Interviewer: What surface does this 76-residue minibinder cover?

Designer: A mostly helical face, with aromatic and aliphatic patches among arginines, on a Rhodanobacteraceae protein containing a bacteriophage T5 Orf172 DNA-binding domain. All structures and outcomes here are computed, with no binding measured.

Interviewer: The target sequence is: MEDDAPYPRFASRGKAYVYVLPCRDEDLLKVGFSRDPFTRFSTLHRRFYDFFDLERGLLLDAELVVHARRIERRLIETFSEQRAMAPLVVPVSAAGHTEWYRGVHAEVAALLDDVASAEGLTLDRSLVPWLRGYLNERADRLHDWSARIVDTLDWAAHNAPDDRGAERLRRALIDTLDMFIAAGVSVEPLLPDRVVEWYANGAHRRLFD

The starting binder is: GVLSRAAKAIIELIDESGDSSSSAKEFKELMSKILADDDDDDDDSSVLMNKFLFHPEFADPFLDLLREVMEEEAEQ

Computed backbone of the complex, before any changes:
Amino acid sequence: MEDDAPYPRFASRGKAYVYVLPCRDEDLLKVGFSRDPFTRFSTLHRRFYDFFDLERGLLLDAELVVHARRIERRLIETFSEQRAMAPLVVPVSAAGHTEWYRGVHAEVAALLDDVASAEGLTLDRSLVPWLRGYLNERADRLHDWSARIVDTLDWAAHNAPDDRGAERLRRALIDTLDMFIAAGVSVEPLLPDRVVEWYANGAHRRLFD
Amino acid sequence: GVLSRAAKAIIELIDESGDSSSSAKEFKELMSKILADDDDDDDDSSVLMNKFLFHPEFADPFLDLLREVMEEEAEQ
């Protein structure tokens, strides 16, 4: 009797999320909420997929901002004794300097699991599949945009070799492709051959810049 | 340079439109960073990545104007 809904159930449902971002190879983690986790993570660190251990990341679909704020407040209050200093590499302007905790990942995960169960909410216990899904939904644009960016960079190399805007554009493309790889998405089928070749050379260079 | 000319054109278009939305303000901020001659601002990459790949309302106009500037330069 109910109409069939071809649209995935998780799409466009949630308006706010509670997130937990553990640092790679450390017991330090960031807690927060956001209506747009991808943008939020990007402002915390330009290479968040490297800096944070997304495999241990948590994302709770709280559905509404008011629910996300309540759940975040519960986390802050529950773990107040385990507060820690933000990593020095996180910009003060990122507005997240005060929600860092040490040694409590398992306890935070258990609390969020209890909340999700009690309130019928969806909890992702790894951010990698979330990021992969996010990128796959947007991968169609990568072929055209990467080609246009590389054409611009080739022009700038000949006509404006010290242009700082070109360097910023180069870094953005490399960071984007590195993110696809970190999420387990092969980029070669998504890119023109010349971009694949450009990326292979640029990846080497970024290690020495 | 070419990126600077495209960035300036975008800022002028937003200003002439009167668009004061938070999206327009963020786009102007990004374009202003492209115009700035500052070696120390590594955050530009994350902001640009966020706007280009995942927000075509910013990336497409910028890349379109960039192509126009490149074509004008090639005609010289």
């Amino acid at each position: 009797m109910e109409d069939d809904a071809p649209y995935p159930r998780f799409a466009s449902r949630g308006k706010a999320y509670v997130y937990v971002l553990p640092c790679r190879d450390e017991d330090l983690l960031k807690v927060g909420f956001s209506r747009d986790p991808f943008t939020r993570f990007s402002t915390l660190h330009r290479r968040f997929y490297d800096f944070f251990d997304l495999e241990r990341g948590l994302l709770l679909d709280a559905e509404l901002v008011v629910h996300a704020r309540r759940i975040e407040r519960r986390l802050i209050e529950t773990f107040s004794e385990q507060r820690a200093m933000a990593p020095l590499v996180v910009p003060v302007s990122a507005a997240g300097h005060t929600e860092w905790y040490r040694g409590v990942h398992a306890e935070v995960a258990a609390l969020l699991d209890d909340v999700a169960s009690a309130e019928g909410l969806t909890l992702d216990r790894s951010l990698v599949p979330w990021l992969r899904g996010y990128l796959n939904e947007r991968a169609d644009r990568l072929h055209d945009w990467s080609a246009r960016i590389v054409d611009t960079l080739d022009w700038a190399a000949h006509n404006a070799p010290d242009d700082r805007g070109a360097e910023r554009l180069r870094r953005a493309l490399i960071d984007t492709l590195d993110m696809f790889i970190a999420a387990g998405v092969s980029v070669e089928p998504l890119l023109p051959d010349r971009v694949v070749e450009w990326y292979a050379n640029g990846a080497h260079r970024r290690l020495f810049d | 340079g070419v990126l600077s000319r495209a960035a300036k054109a975008i800022i002028e278009l937003i200003d002439e439109s009167g668009d004061s939305s938070s999206s327009a303000k963020e786009f102007k901020e990004l374009m202003s960073k492209i115009l700035a001659d500052d070696d120390d601002d590594d955050d530009d990459s994350s902001v640009l990545m966020n706007k280009f790949l995942f927000h075509p309302e910013f990336a497409d106009p910028f890349l379109d104007l960039l192509r126009e500037v490149m074509e004008e330069e090639a005609e010289q």

Each mutant builds on the best design so far. Binder D39 grazes target R164, and M70 rests against target T152 and W155. What would you expect from D39N/M70E?

Designer: Weaker binding, likely, and the mutant has no reliable placement. Glutamate may suit the tryptophan face poorly, though D39N could contribute. Both are dropped.

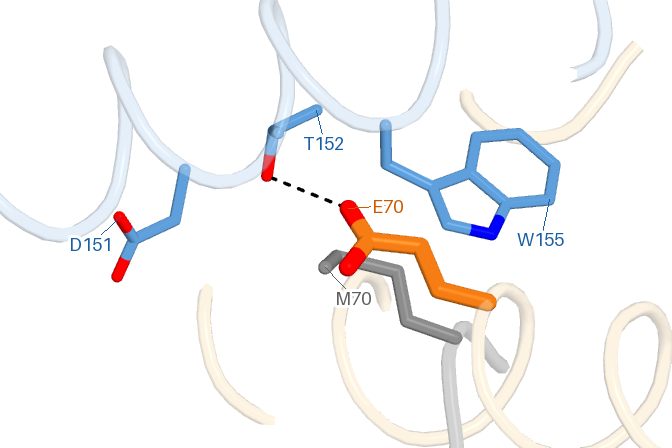
M70E near target D151, T152 and W155, with the old side chain gray, the new one orange and target residues blue, as in all close-ups. Throughout, dashed lines are the polar contacts of just the one model drawn; some don't hold up in repeat predictions, and the text doesn't count them.

Interviewer: Binder M49 touches target D175 and T176, F54 meets target F38, Y134 and R138, and A59 meets target W145. Say what M49I/F54L/A59E does.

Designer: It loosens the predicted interaction, leaving the docking uncertain. A charge beside W145 is a plausible cause, but nothing isolates it. We keep the starting design.

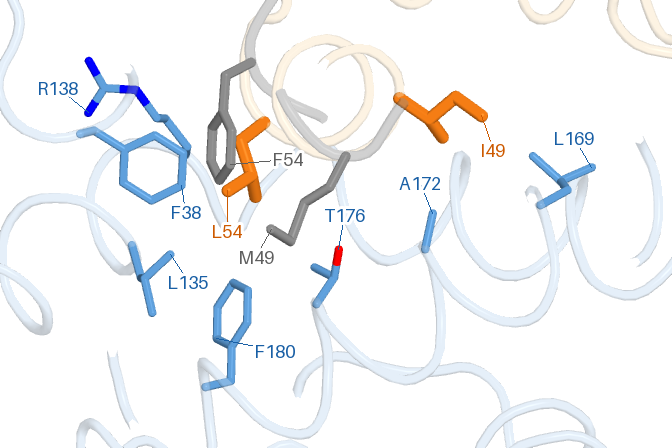
F54L and M49I with target F38, R138, L169, A172, T176 and F180.

Interviewer: Binder G1 brushes target D163. Does G1A hurt binding?

Designer: No, predicted binding is essentially unchanged. Alanine brushes D163 too, and binder L53 loses target T176. The chain's tip probably contributes little, and glycine stays.

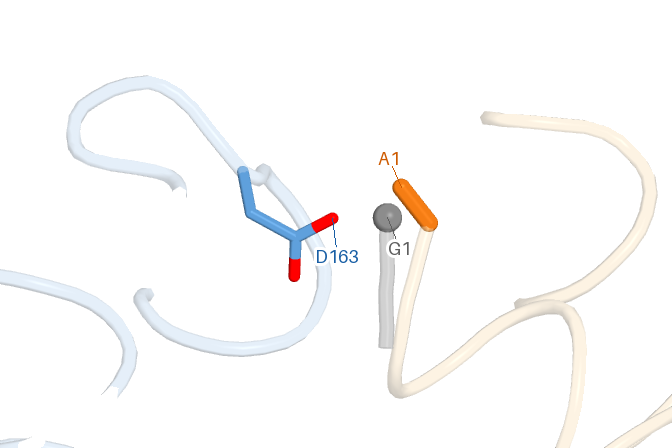
G1A beside target D163.

Interviewer: Binder N50, in helix 3, hydrogen-bonds to target T39. Should N50P go into affinity maturation?

Designer: Yes, it boosts predicted binding and is carried forward. Proline meets target M179, binder K51 takes over T39, and binder D60 pairs with target R141, while binder D44 and S46 lose contacts. Proline's constrained backbone may reposition its neighbors favorably.

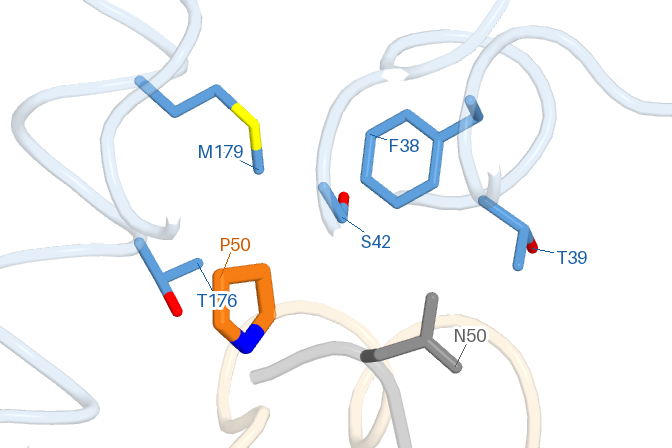
N50P with target F38, T39, S42, T176 and M179.

Interviewer: Binder D40 has a backbone hydrogen bond to target R164, F52 touches target W145, and L66 touches target L169. Can you tell me whether D40E/F52L/L66H damages the interface?

Designer: Yes, binding is predicted to suffer, so we leave it. The binder shifts, E40 only skims R164, L52 has no stable partner, and H66 moves to target G165. Polar histidine may suit the L169 patch poorly, but the effects are entangled.

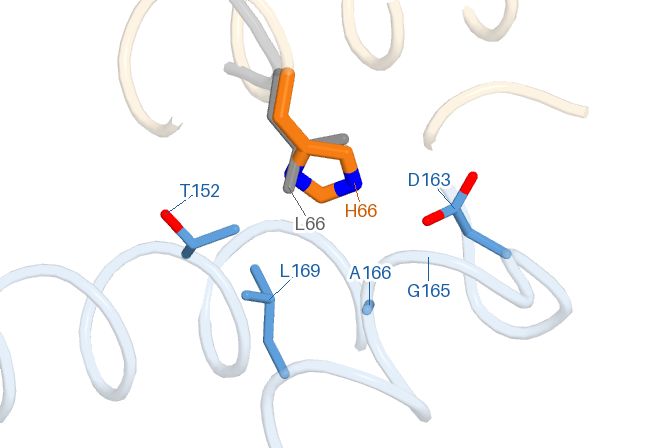
L66H with target T152, D163, G165, A166 and L169.

Interviewer: Binder K51 hydrogen-bonds to target T39. True or false: K51H would favor binding.

Designer: False; it is predicted to disfavor binding, and lysine stays. Histidine keeps the bond, but the binder moves, losing its links from P50 to target M179 and D60 to target R141. Perhaps the ring fits less easily than a flexible chain.

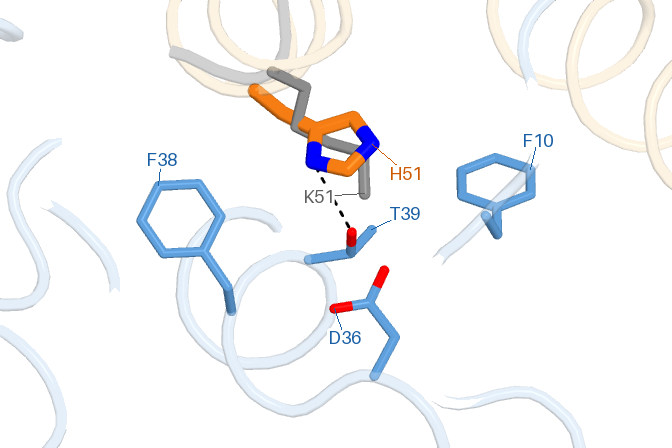
K51H with target F10, D36, F38 and T39.

Interviewer: Binder V2 touches target D163, and S46 grazes target R168. What would you expect from V2T/S46D?

Designer: Stronger binding, probably, so both are kept. Threonine preserves the contact and adds a hydrogen bond to D163. Aspartate lies loosely near target R46 and R168, whose positive charge may suit it. Either could explain the gain.

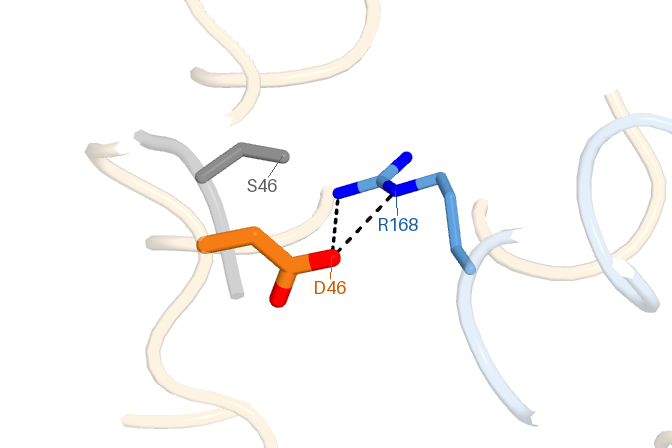
S46D beside target R168.

Interviewer: Binder D44 has no steady partner, while F54 sits against target F38, Y134 and R138. What does D44N/F54L do?

Designer: Nothing notable; the predicted interaction holds, and neither is adopted. N44 reaches target P91, while L54 only skims target T39, Y134 and R138. Either the ring is dispensable or the new contact compensates.

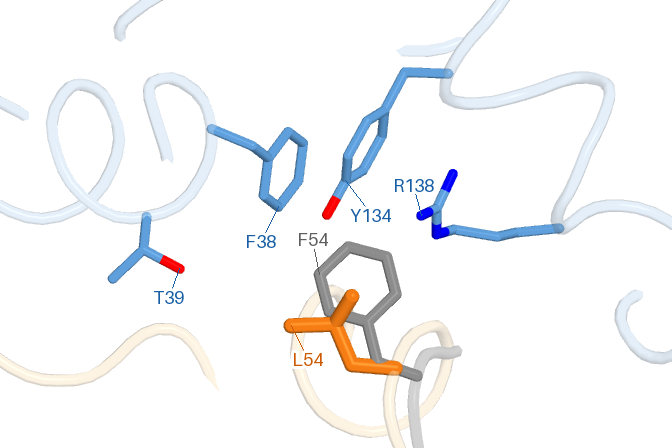
F54L with target F38, T39, Y134 and R138.

Interviewer: Binder R67 and E71, in helix 4, both lie against target W155. Does R67T/E71V hurt?

Designer: Yes, it hurts predicted binding and is discarded. V71 still touches W155, but T67 merely grazes target T152. Long side chains probably cover that ring better, and both replacements are beta-branched, which helices tend to dislike.

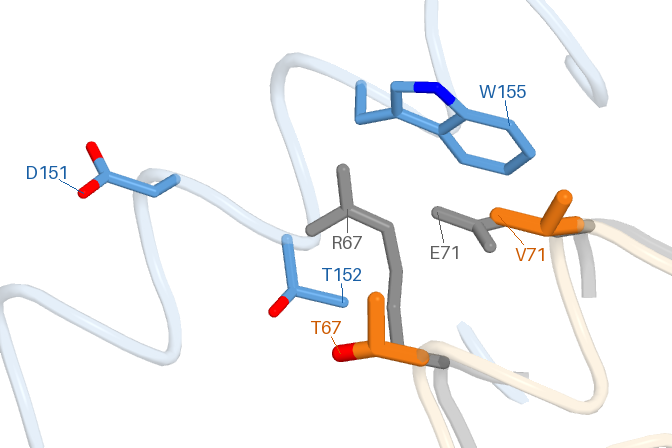
R67T and E71V with target D151, T152 and W155.

Interviewer: Binder L53 contacts target W145 and F180, and P56 contacts target R141. Should L53S/P56E go into maturation?

Designer: No, it severely undermines predicted binding, and no dependable docking emerges. Serine probably leaves the aromatic pocket underfilled, though replacing proline could also disturb helix 4.

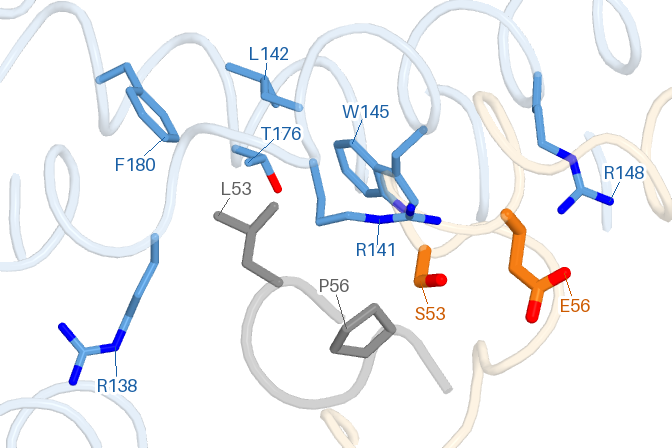
P56E and L53S, overlaid on the earlier design's pose, with target R141, L142, W145 and F180.

Interviewer: Binder S45 makes no lasting target contact. Does S45T damage the interface?

Designer: No, binding likely holds. Threonine finds no partner either, which may explain the indifference, although binder K51 gains a salt bridge to target D36. Serine stays.

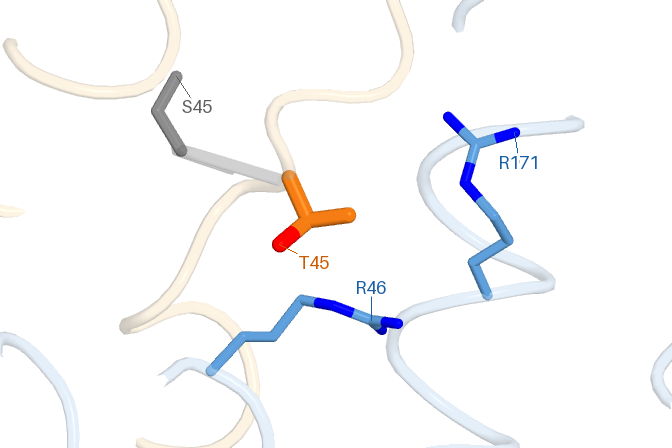
S45T with target R46 and R171.

Interviewer: Binder D42 lacks a regular partner, D43 pairs with target R171, and F52 touches target W145. True or false: D42S/D43E/F52M would favor binding.

Designer: True, as predicted, and it becomes the best design so far. E43 keeps the salt bridge, while S42 and M52 hold no steady contacts. Binder V47 gains target T43, K51 pairs with target D36, and L53 makes a backbone hydrogen bond with W145, though F54 loses target F38. The benefit may come from helix 3 resettling.

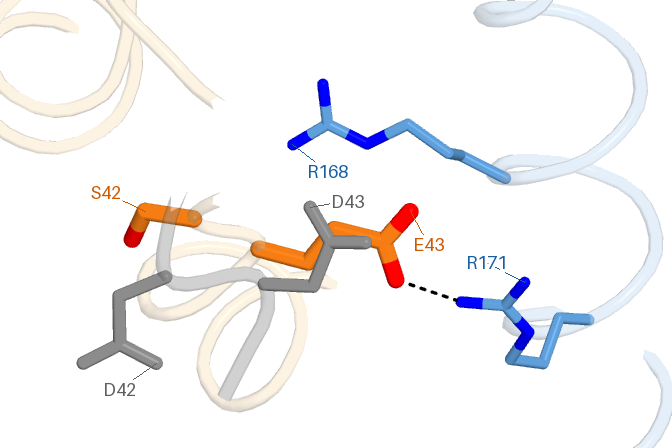
D43E and D42S with target R168 and R171, the old binder overlaid on the new pose.

Interviewer: Binder L3 touches target G165 and R168, L53 meets target W145 and I149, and L63 meets target W145, R148, I149 and L169. What would you expect from L3A/L53V/L63F?

Designer: Much weaker predicted binding, so none is kept. A3 hardly reaches G165, V53 touches W145 and target R141 but loses I149 and the backbone bond, and F63 keeps the same partners. Shortening two leucines may leave gaps, or phenylalanine may crowd its site.

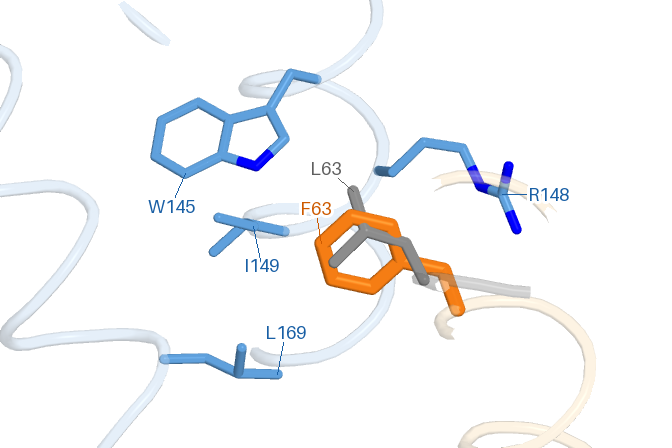
L63F with target W145, R148, I149 and L169.

Interviewer: Binder K51 now pairs with target D36 as well as bonding to target T39. Say what K51H does in this setting.

Designer: It loosens the modelled interaction again, so lysine remains. Histidine keeps T39 and touches target F38, but the salt bridge goes, as does binder D46's with target R171. Shorter and mostly uncharged, it seems a poor stand-in in both settings.

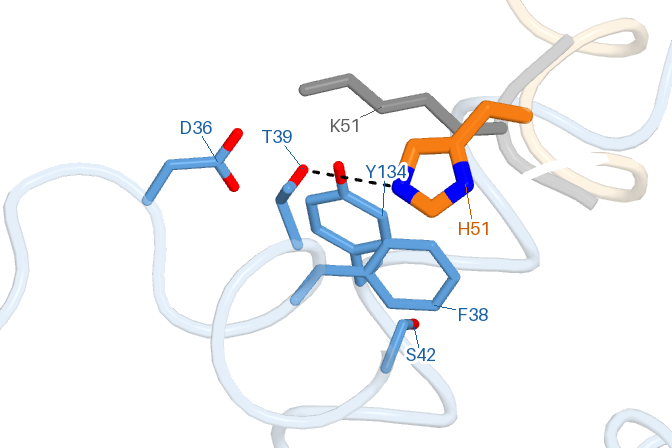
K51H with target D36, F38, T39, S42 and Y134.

Interviewer: Binder M49 touches target A172, L53 meets target W145 and I149, and D60 pairs with target R141 and R148. Does M49I/L53M/D60S hurt?

Designer: No, it helps predicted binding, and all are kept. I49 holds A172, M53 reaches target R141, L142, W145 and F180, and S60 hydrogen-bonds to R148. Binder F54 regains target F38 and adds a backbone bond with R141. Flexible methionine may fill the pocket well enough to offset lost salt bridges, but its share is not isolated.

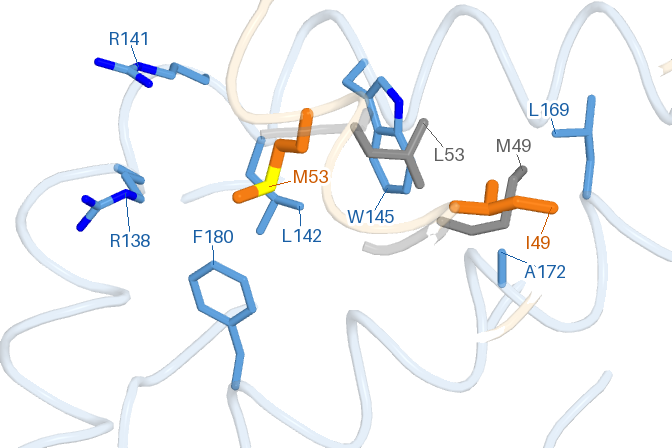
L53M and M49I with target R141, L142, W145, A172 and F180.

Interviewer: Which design is best overall?

Designer: That last mutant, predicted to bind far better than the start, with a confidently modelled interface. It carries V2T/D42S/D43E/S46D/M49I/N50P/F52M/L53M/D60S.

Its sequence is: GTLSRAAKAIIELIDESGDSSSSAKEFKELMSKILADDDDDSEDSDVLIPKMMFHPEFASPFLDLLREVMEEEAEQ

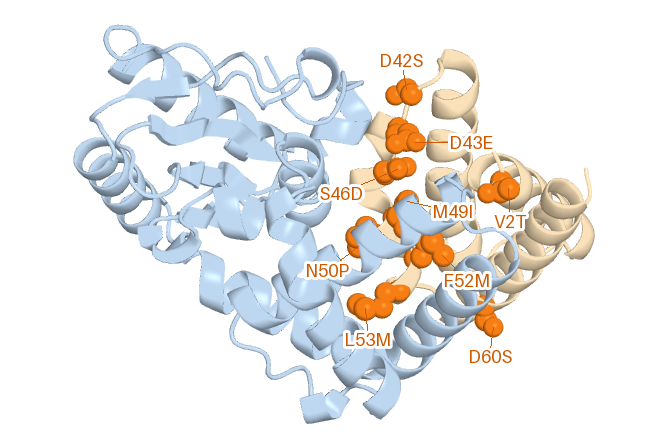
The final complex, with the target pale blue, the binder pale orange and side chains that differ from the start as orange spheres.

Interviewer: So what does this target want from a binder?

Designer: The predictions favor a hydrophobic center: a long nonpolar side chain at binder 53 against target W145 and F180, with F54 beside target F38 and Y134. Binder L3, L63 and L66 cover the stretch around target I149 and L169, and the long side chains of R67, M70 and E71 cover target W155. Proline is favored at binder 50.

At the edges, they favor matched polar groups: binder T2 for target D163, K51 for target D36 and T39, E43 and D46 for target R168, and S60 and D64 for target R148.

They disfavor histidine at 51 and combinations that shrink 53 or 67, or put charged or polar groups at 59, 66 or 70. Only N50P and K51H show a clear effect in isolation, so the other preferences are inferences from grouped mutations and modelled contacts.